# A nanobody against a luciferase-like monooxygenase: helix face and strand edge

This site on a luciferase-like monooxygenase from Saccharopolyspora shandongensis mixes greasy side chains, charged groups and the backbone of a beta strand. The chemical problem is to cover the nonpolar surface without leaving polar groups stripped of water and short of partners. All structures and binding effects here are computed, not measured, and may be mistaken.

Target sequence: MPRKPVKTALYAPPIGRDVNAWREQLRRLDDSGLTAVSVSDHFLVGRQDPIAALAAIATSTRRLRVMALVLCNDYRHPVITHHAAATIDVLSGGRLDLGLGAGYLAAEYAAAGLPYDEPGQRVDRLAESVEVIKALFTDQPVHHEARPTR

Starting nanobody: QVQLVESGGGLVQAGDSLRVSCAGSGFTFRIIEMGWFRQAPGKEREFVASIFSSGRTNYADSVRGRFTISRDNAESMMYLQMNSLKPEDTAVYYCAAESADRVIFSYRNLFGYWGQGTQVTVSS

Predicted starting complex, target first:
Amino acid sequence: MPRKPVKTALYAPPIGRDVNAWREQLRRLDDSGLTAVSVSDHFLVGRQDPIAALAAIATSTRRLRVMALVLCNDYRHPVITHHAAATIDVLSGGRLDLGLGAGYLAAEYAAAGLPYDEPGQRVDRLAESVEVIKALFTDQPVHHEARPTR
Amino acid sequence: QVQLVESGGGLVQAGDSLRVSCAGSGFTFRIIEMGWFRQAPGKEREFVASIFSSGRTNYADSVRGRFTISRDNAESMMYLQMNSLKPEDTAVYYCAAESADRVIFSYRNLFGYWGQGTQVTVSS
Repeated sequence: MPRKPVKTALYAPPIGRDVNAWREQLRRLDDSGLTAVSVSDHFLVGRQDPIAALAAIATSTRRLRVMALVLCNDYRHPVITHHAAATIDVLSGGRLDLGLGAGYLAAEYAAAGLPYDEPGQRVDRLAESVEVIKALFTDQPVHHEARPTR
Repeated sequence: QVQLVESGGGLVQAGDSLRVSCAGSGFTFRIIEMGWFRQAPGKEREFVASIFSSGRTNYADSVRGRFTISRDNAESMMYLQMNSLKPEDTAVYYCAAESADRVIFSYRNLFGYWGQGTQVTVSS
């Protein structure tokens, strides 16, 4: 069990030209009973960088869980991913959920100059990255006592 | 539908050995990591051991040197060999897994799938 109560999540509103209105919308969501807001990791279709967005959401909210749903594993070295995640976790007071996936959008790989390997290879890299990131989570905290709330 | 089913629990005496098993089924994606947790009455669930599909292992200090985790990736099986058992090892032992279809971390929750547990009782 752990578990979580009824889980409700929305894609976070995109950061528009009026940042104050965006923050105000986040505050309303924060007070609404919603469990989480999420960002995705796509750069060809006008979406914001997920790391920057998560950090900004974390510091503009108090209650909402902030979720990467999901980062593409191949876009960042796992050490870099962990570094960003650890920072967002501090900024959010422990509200980050880091979703990570193998990647599937061949056009983005091509645009970034990344090889679009076979699905099994991309899953193998994901598995290696998960191992690295989990090790980094356990090695860094001085006193990291997991307290299940759930 | 994904399931994790533990087996092999029982009553043993201090100093004995016991092997518990976990069978995974219904996973359509690779199981990246499997682990064992335990919960004694009135206590919080605690980490025991985990093993990645690569074979890399982690152990809680309280069991290091006495317990050995292993897995069979092809059969989606995981095992915990428990040697030199002590009364303080008495607990319900839970299997947990992280699958490649959806990997979500937090410092508070590292596994997405859980079994229902098997009782291990060590009498003095």

Residues are numbered sequentially along each chain, not by an antibody scheme. Every substitution is in the nanobody, and each variant is compared with the parent sequence, the best design up to that point.

At the start, the nanobody's CDR1 and CDR2 loops lie against the target helix that carries Asp124, Glu131 and Lys134. CDR3 pairs its backbone with the target strand at Leu98 and Leu100.

## The helix face and the neighbouring strand

Changing Ile32 to Thr in CDR1 is predicted to weaken binding greatly. Ile32 rests on the target's Ala127 and Val130, whereas the variant has no reliable bound arrangement. Threonine keeps the branched shape but is smaller and carries a hydroxyl, probably a poor match for this nonpolar patch.

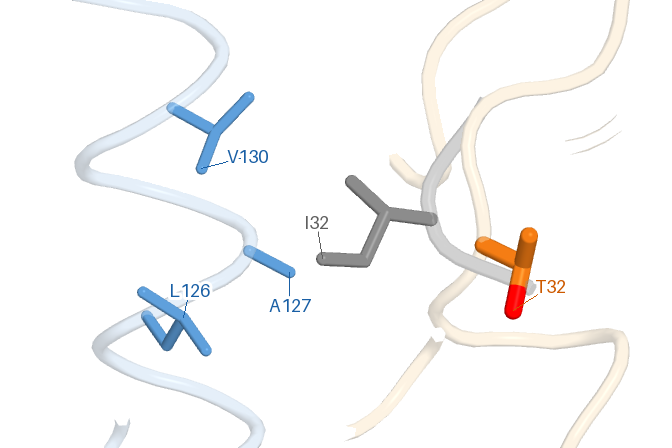
Ile32 to Thr beside the target's Leu126, Ala127 and Val130, with the old side chain in gray, the new one in orange and target residues in blue. Dashes in these pictures mark polar contacts in a single prediction; the text goes by what most predictions agree on, which may be fewer bonds.

With Ser106 to Asn in CDR3, computed binding goes up. Serine only grazes the target's Arg65, Leu96, Asp97 and Phe137, while asparagine hydrogen-bonds to Asp97, plausibly because its amide reaches farther. The nanobody's Glu98 also settles against the target's Lys134. This variant becomes the parent sequence.

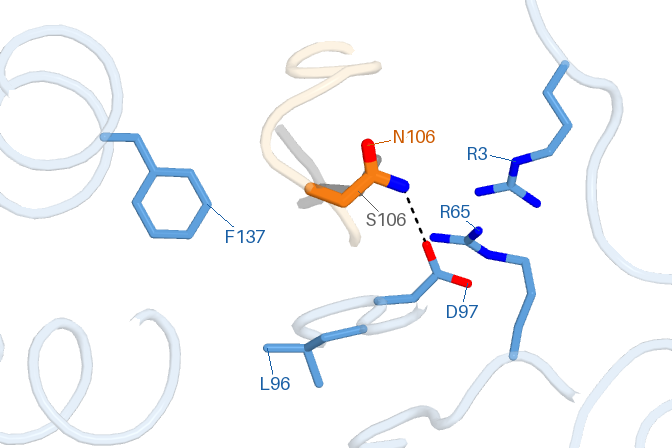
Ser106 to Asn, with the target's Arg65, Leu96, Asp97 and Phe137.

Arg30 to Leu in CDR1 scores below the parent sequence. A salt bridge to the target's Asp124 gives way to nonpolar contact with its Val123, and the nanobody's Ile104 loses touch with the target's Leu69. The new packing apparently does not repay these losses, and Arg30 stays.

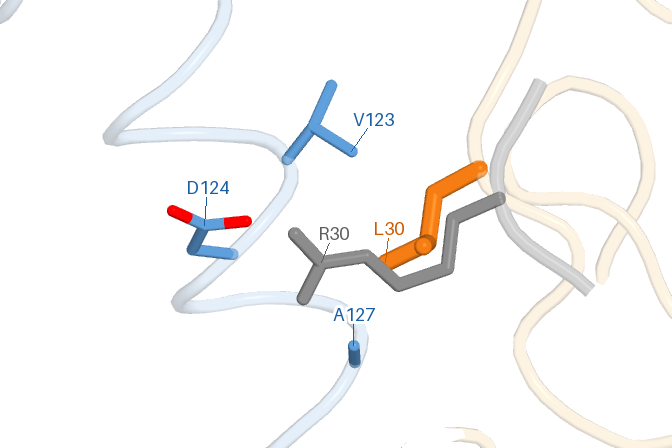
Arg30 to Leu, with the target's Val123, Asp124 and Ala127.

## The charged residues along the helix

Arg30 to Ile together with Glu33 to Leu is predicted to be very damaging. The salt bridges to the target's Asp124 and Lys134 both disappear. Ile30 finds no lasting partner, and Leu33 just brushes the target's Thr138. The nanobody shifts, pulling Ile32 off its nonpolar patch, and a new salt bridge from Arg56 to the target's Asp139 does not rescue it. The charge pairs may help position the loops.

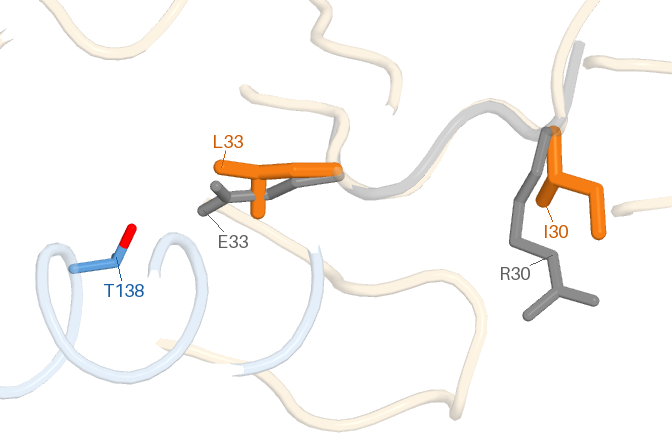
Arg30 to Ile and Glu33 to Leu near the target's Thr138, with the old binder laid onto the new pose.

The next variant combines Arg30 to Ser, Glu33 to Asp and Glu98 to Leu, and computed binding falls sharply. No dependable complex emerges. In the parent sequence, Arg30 pairs with the target's Asp124, and both glutamates pair with its Lys134. Shortening one acid and removing the other could leave that lysine poorly compensated, though the three effects cannot be separated.

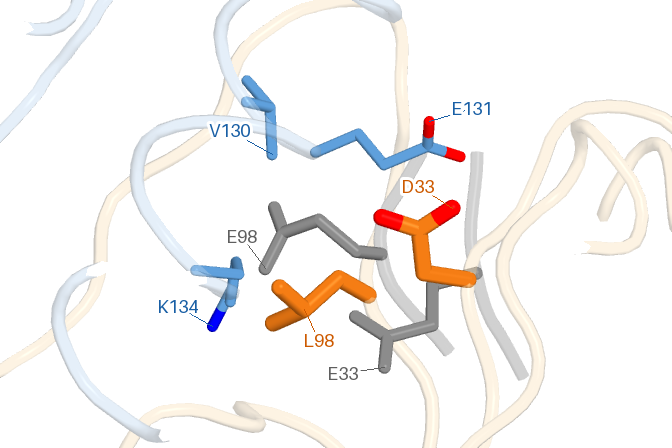
Glu98 to Leu and Glu33 to Asp, with the target's Val130, Glu131 and Lys134.

## CDR3 between strand and helix

Arg102 to Met with Phe105 to Ser scores far below the parent sequence. Arg102 hardly meets the target, and methionine makes no steady contact. Phe105, however, nestles among the target's Leu98, Ile133, Lys134 and Phe137. Serine keeps the backbone hydrogen bond to the target's Leu98 but loses this packing, and the nanobody moves. The missing ring is the likelier cause.

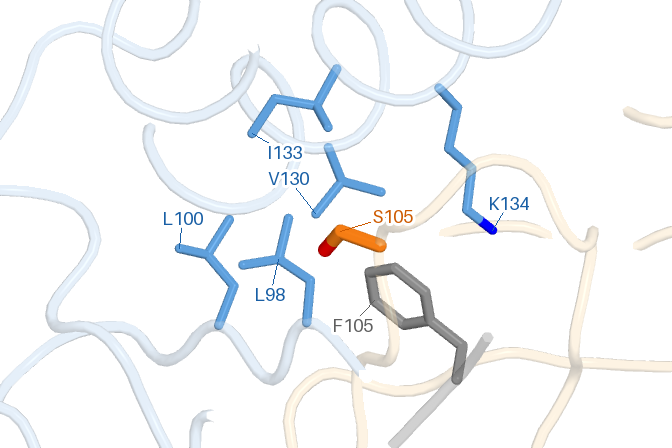
Phe105 to Ser among the target's Leu98, Leu100, Val130, Ile133 and Lys134, with the old binder laid onto the new pose.

Making Glu98 to Leu, Arg102 to Leu and Asn106 to Ser together is predicted to weaken binding. The salt bridge from position 98 to the target's Lys134 goes, as does the hydrogen bond from position 106 to its Asp97. Neither leucine finds substantial contact, and the pose changes. This agrees with the earlier preference for Asn106, although the leucines may also contribute.

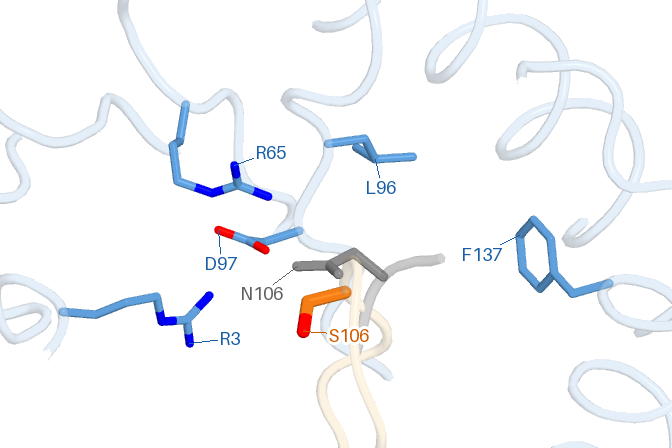
Asn106 to Ser, with the target's Arg65, Leu96, Asp97 and Phe137.

For Phe52 to Trp, Phe105 to Tyr and Tyr107 to Arg, computed binding drops steeply. The model cannot place this variant with confidence. In the parent sequence, Phe52 covers the target's Glu131 and Lys134, Phe105 sits in its largely nonpolar pocket, and Tyr107 lies on the target's Asp89 and Phe137 while hydrogen-bonding to His82. Extra bulk, a buried hydroxyl or a new charge could each be responsible.

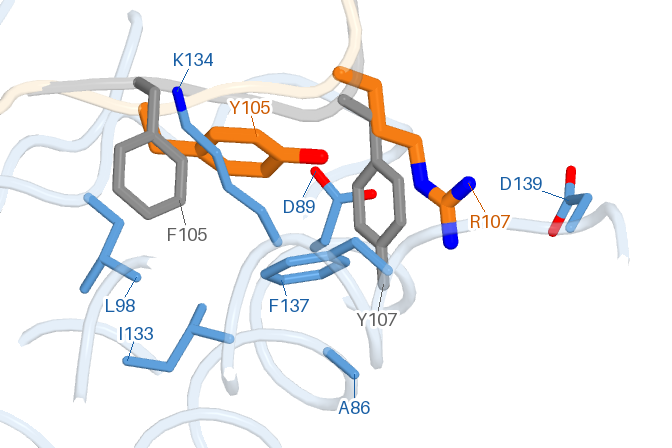
Phe105 to Tyr and Tyr107 to Arg, with the target's Asp89, Leu98, Ile133, Lys134 and Phe137.

## CDR2 and CDR3 at the helix and strand

Arg56 to Gly in CDR2, paired with Asn109 to Gln in CDR3, is predicted to weaken binding severely. Arg56 lies along the target's Glu131 and forms a salt bridge with it, which glycine cannot do. Position 109 has little contact in either form. The nanobody repositions and its Glu98 parts from the target's Lys134, suggesting that a side chain at 56 helps steady the wider interface.

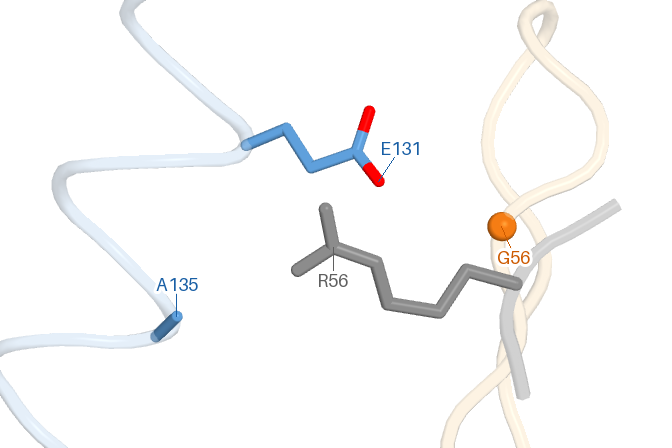
Arg56 to Gly, with the target's Glu131 and Ala135.

A variant carrying Arg56 to Lys, Val103 to Phe and Asn106 to Tyr scores well below the parent sequence, by a wide margin. Lysine still touches the target's Glu131, but without the salt bridge. Phe103 loses valine's backbone hydrogen bond to the target's Leu100 and its contact with Val130. Tyr106 gives up the target's Asp97 and bonds to the backbone of its Leu98 in a shifted pose. The larger rings may push CDR3 out of register with the strand.

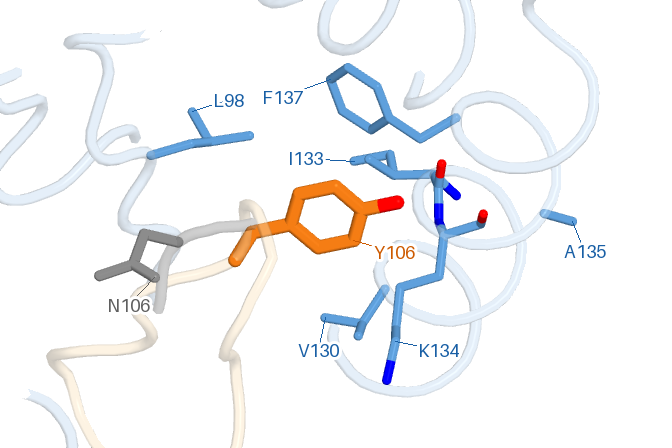
Asn106 to Tyr near the target's Leu98, Ile133, Lys134 and Phe137, with the old binder laid onto the new pose.

## The rim of the interface

Arg30 to Leu, now with Gly112 to Phe and Tyr113 to Leu in CDR3, is predicted to be advantageous. Leu30 again exchanges the salt bridge for contact with the target's Val123. Phe112 reaches the target's Arg3, where glycine made no lasting contact, and position 113 stays clear of the target. The nanobody's Val103 also gains contact with the target's Leu126. Since Leu30 alone was unfavorable, the gain probably depends on one or both CDR3 changes. All three enter the parent sequence.

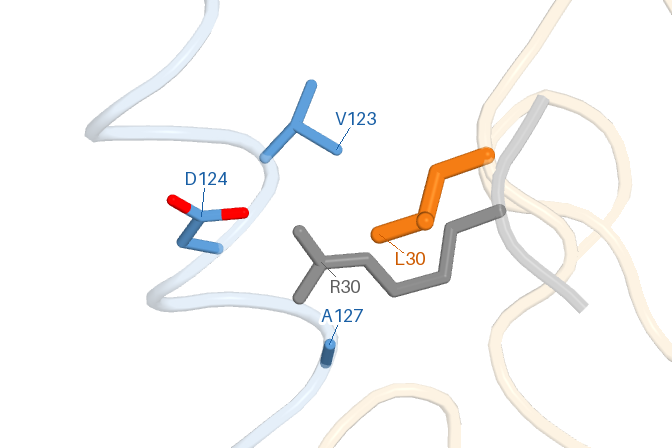
Arg30 to Leu, with the target's Val123, Asp124 and Ala127.

Computed binding goes up with Arg56 to Thr and Tyr107 to Pro. Threonine replaces the salt bridge to the target's Glu131 with a hydrogen bond and stays close against it. Proline keeps contact with the target's Asp89 and Phe137 but gives up His82, Ala86 and Gln140. Next door, the nanobody's Arg108 gains a salt bridge to the target's Asp89 and contact with Gly94. Both substitutions are carried forward.

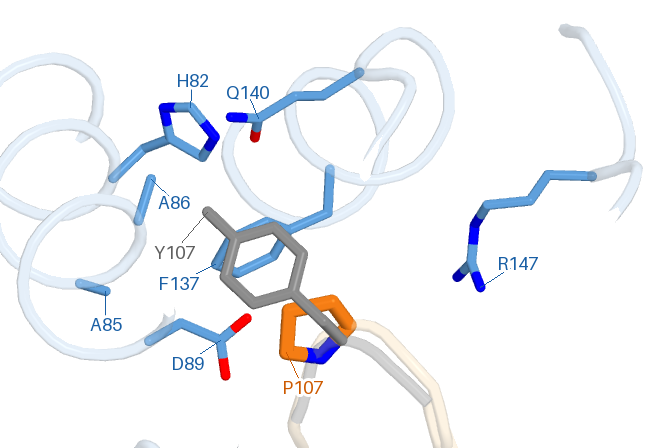
Tyr107 to Pro, with the target's His82, Ala86, Asp89, Phe137 and Gln140.

Reverting Pro107 to Tyr lowers computed binding. Tyrosine recovers its broader footprint, including the hydrogen bond to the target's His82. Yet the nanobody's Arg108 loses its salt bridge to the target's Asp89 and its hydrogen bond to the Gly94 backbone. This isolates a benefit of proline, which may shape the loop or leave room for the arginine.

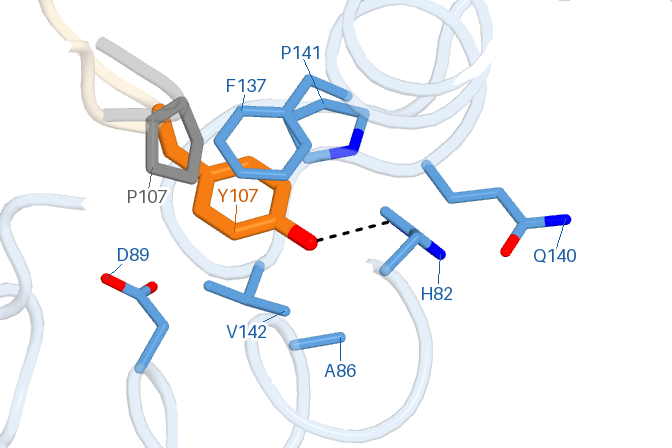
Pro107 to Tyr, with the target's His82, Ala86, Asp89, Phe137 and Gln140.

## The polar contacts flanking CDR3's core

Thr56 to Ile with Arg108 to Ile is predicted to be highly damaging. Lacking a hydroxyl, Ile56 only skims the target's Glu131, and Ile108 abandons its Asp89 and Gly94. The nanobody shifts, and Val103 and Phe112 lose packing too. Both positions face acidic groups that a hydrocarbon side chain cannot hydrogen-bond to.

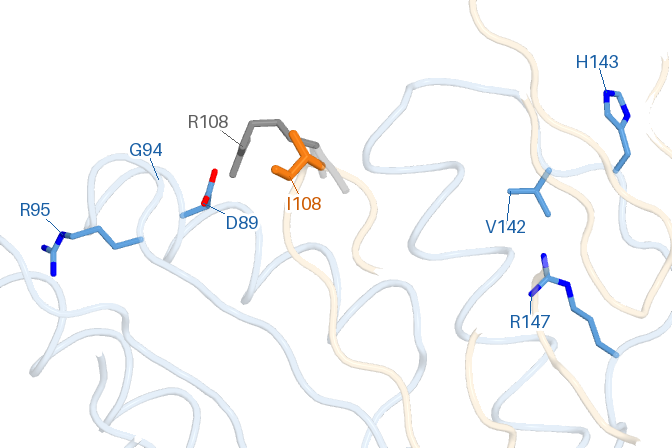
Arg108 to Ile, with the target's Asp89, Gly94 and Arg95.

Replacing Phe52 with Arg sends computed binding far down. Arginine forms a salt bridge with the target's Glu131, against which the ring had rested, and touches Ala127. However, the pose moves, separating the nanobody's Leu30, Ile32 and Ser54 from the target's Val123, Val130 and Glu131, respectively. The new charge pair seems to cost more in fit than it returns.

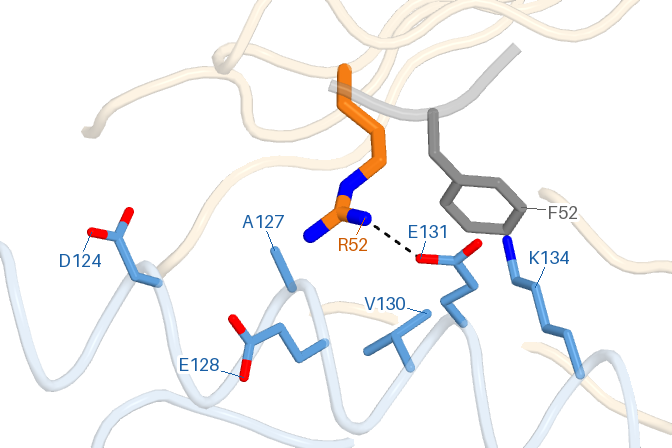
Phe52 to Arg, with the target's Ala127, Val130, Glu131 and Lys134.

Thr56 to His combined with Arg108 to Ile scores far below the parent sequence. Histidine preserves both the hydrogen bond and the packing with the target's Glu131. Ile108 again loses the target's Asp89 and Gly94, and Phe112 leaves the target's Arg3. With the contacts at 56 intact, suspicion falls on the loss of Arg108, although that substitution is never tested alone.

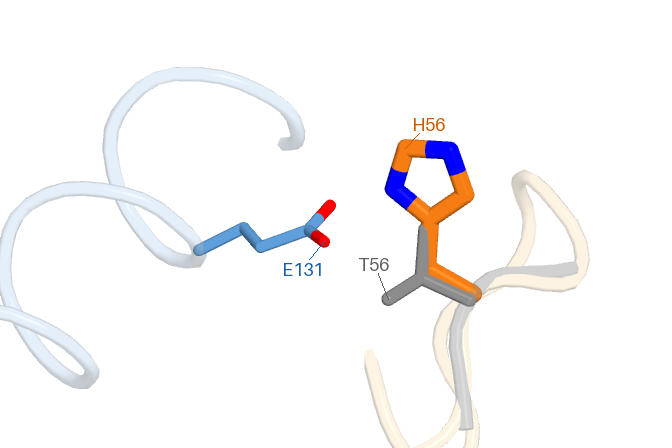
Thr56 to His, with the target's Glu131.

With Leu30 to Lys, Asn106 to Gln and Pro107 to Ile, binding is predicted to weaken greatly. The local contacts do not explain this: Lys30 adds a salt bridge to the target's Asp124, Gln106 keeps the hydrogen bond to Asp97, and Ile107 still touches Asp89 and Phe137. Elsewhere, the nanobody's Phe105 loses the target's Ile133 and Phe137, so the changes beside it may unseat the ring.

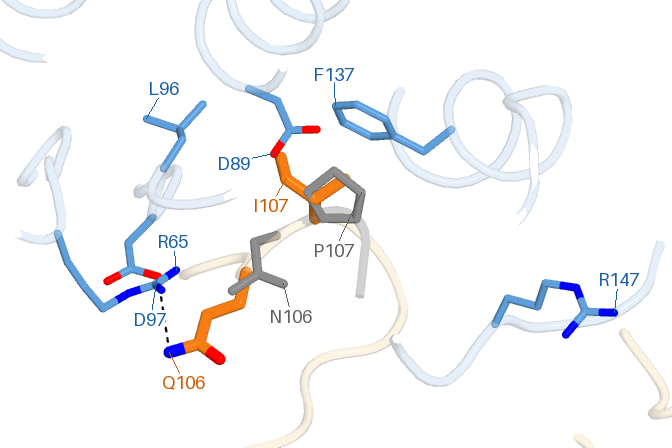
Asn106 to Gln and Pro107 to Ile, with the target's Arg65, Asp89, Asp97 and Phe137.

## The whole interface

The best design carries Leu30, Thr56, Asn106, Pro107, Phe112 and Leu113. Its computed binding is far above that of the starting nanobody, and its interface is modelled with confidence.

Final nanobody: QVQLVESGGGLVQAGDSLRVSCAGSGFTFLIIEMGWFRQAPGKEREFVASIFSSGTTNYADSVRGRFTISRDNAESMMYLQMNSLKPEDTAVYYCAAESADRVIFNPRNLFFLWGQGTQVTVSS

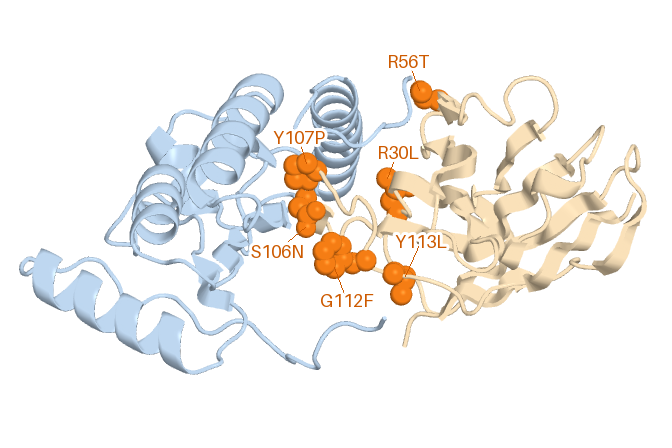
The whole final complex, with the target in pale blue, the binder in pale orange and side chains that differ from the start as orange spheres.

The predictions favor a nonpolar core held in register by backbone pairing. The nanobody's Val103 and Phe105 bond to the target strand at Leu100 and Leu98, the Phe105 ring fills the space beside the target's Ile133 and Phe137, and Ile32 covers the target's Ala127 and Val130.

Around this core, they favor polar partners for the target's charges: Glu33 and Glu98 for its Lys134, Asn106 for its Asp97, and Arg108, supported by Pro107, for its Asp89. The target's Glu131 suits the Phe52 ring with hydrogen-bond donors at 54 and 56. Phe112 adds contact at the rim, while Leu30 is favored only in company with Phe112 and Leu113.

The predictions discourage threonine at 32, arginine at 52, bulky rings at 103 and 106, loss of the ring at 105, and hydrocarbon in place of the polar partners, though much of this rests on combined substitutions. An added salt bridge or a larger footprint is not expected to help when it displaces the contacts around it.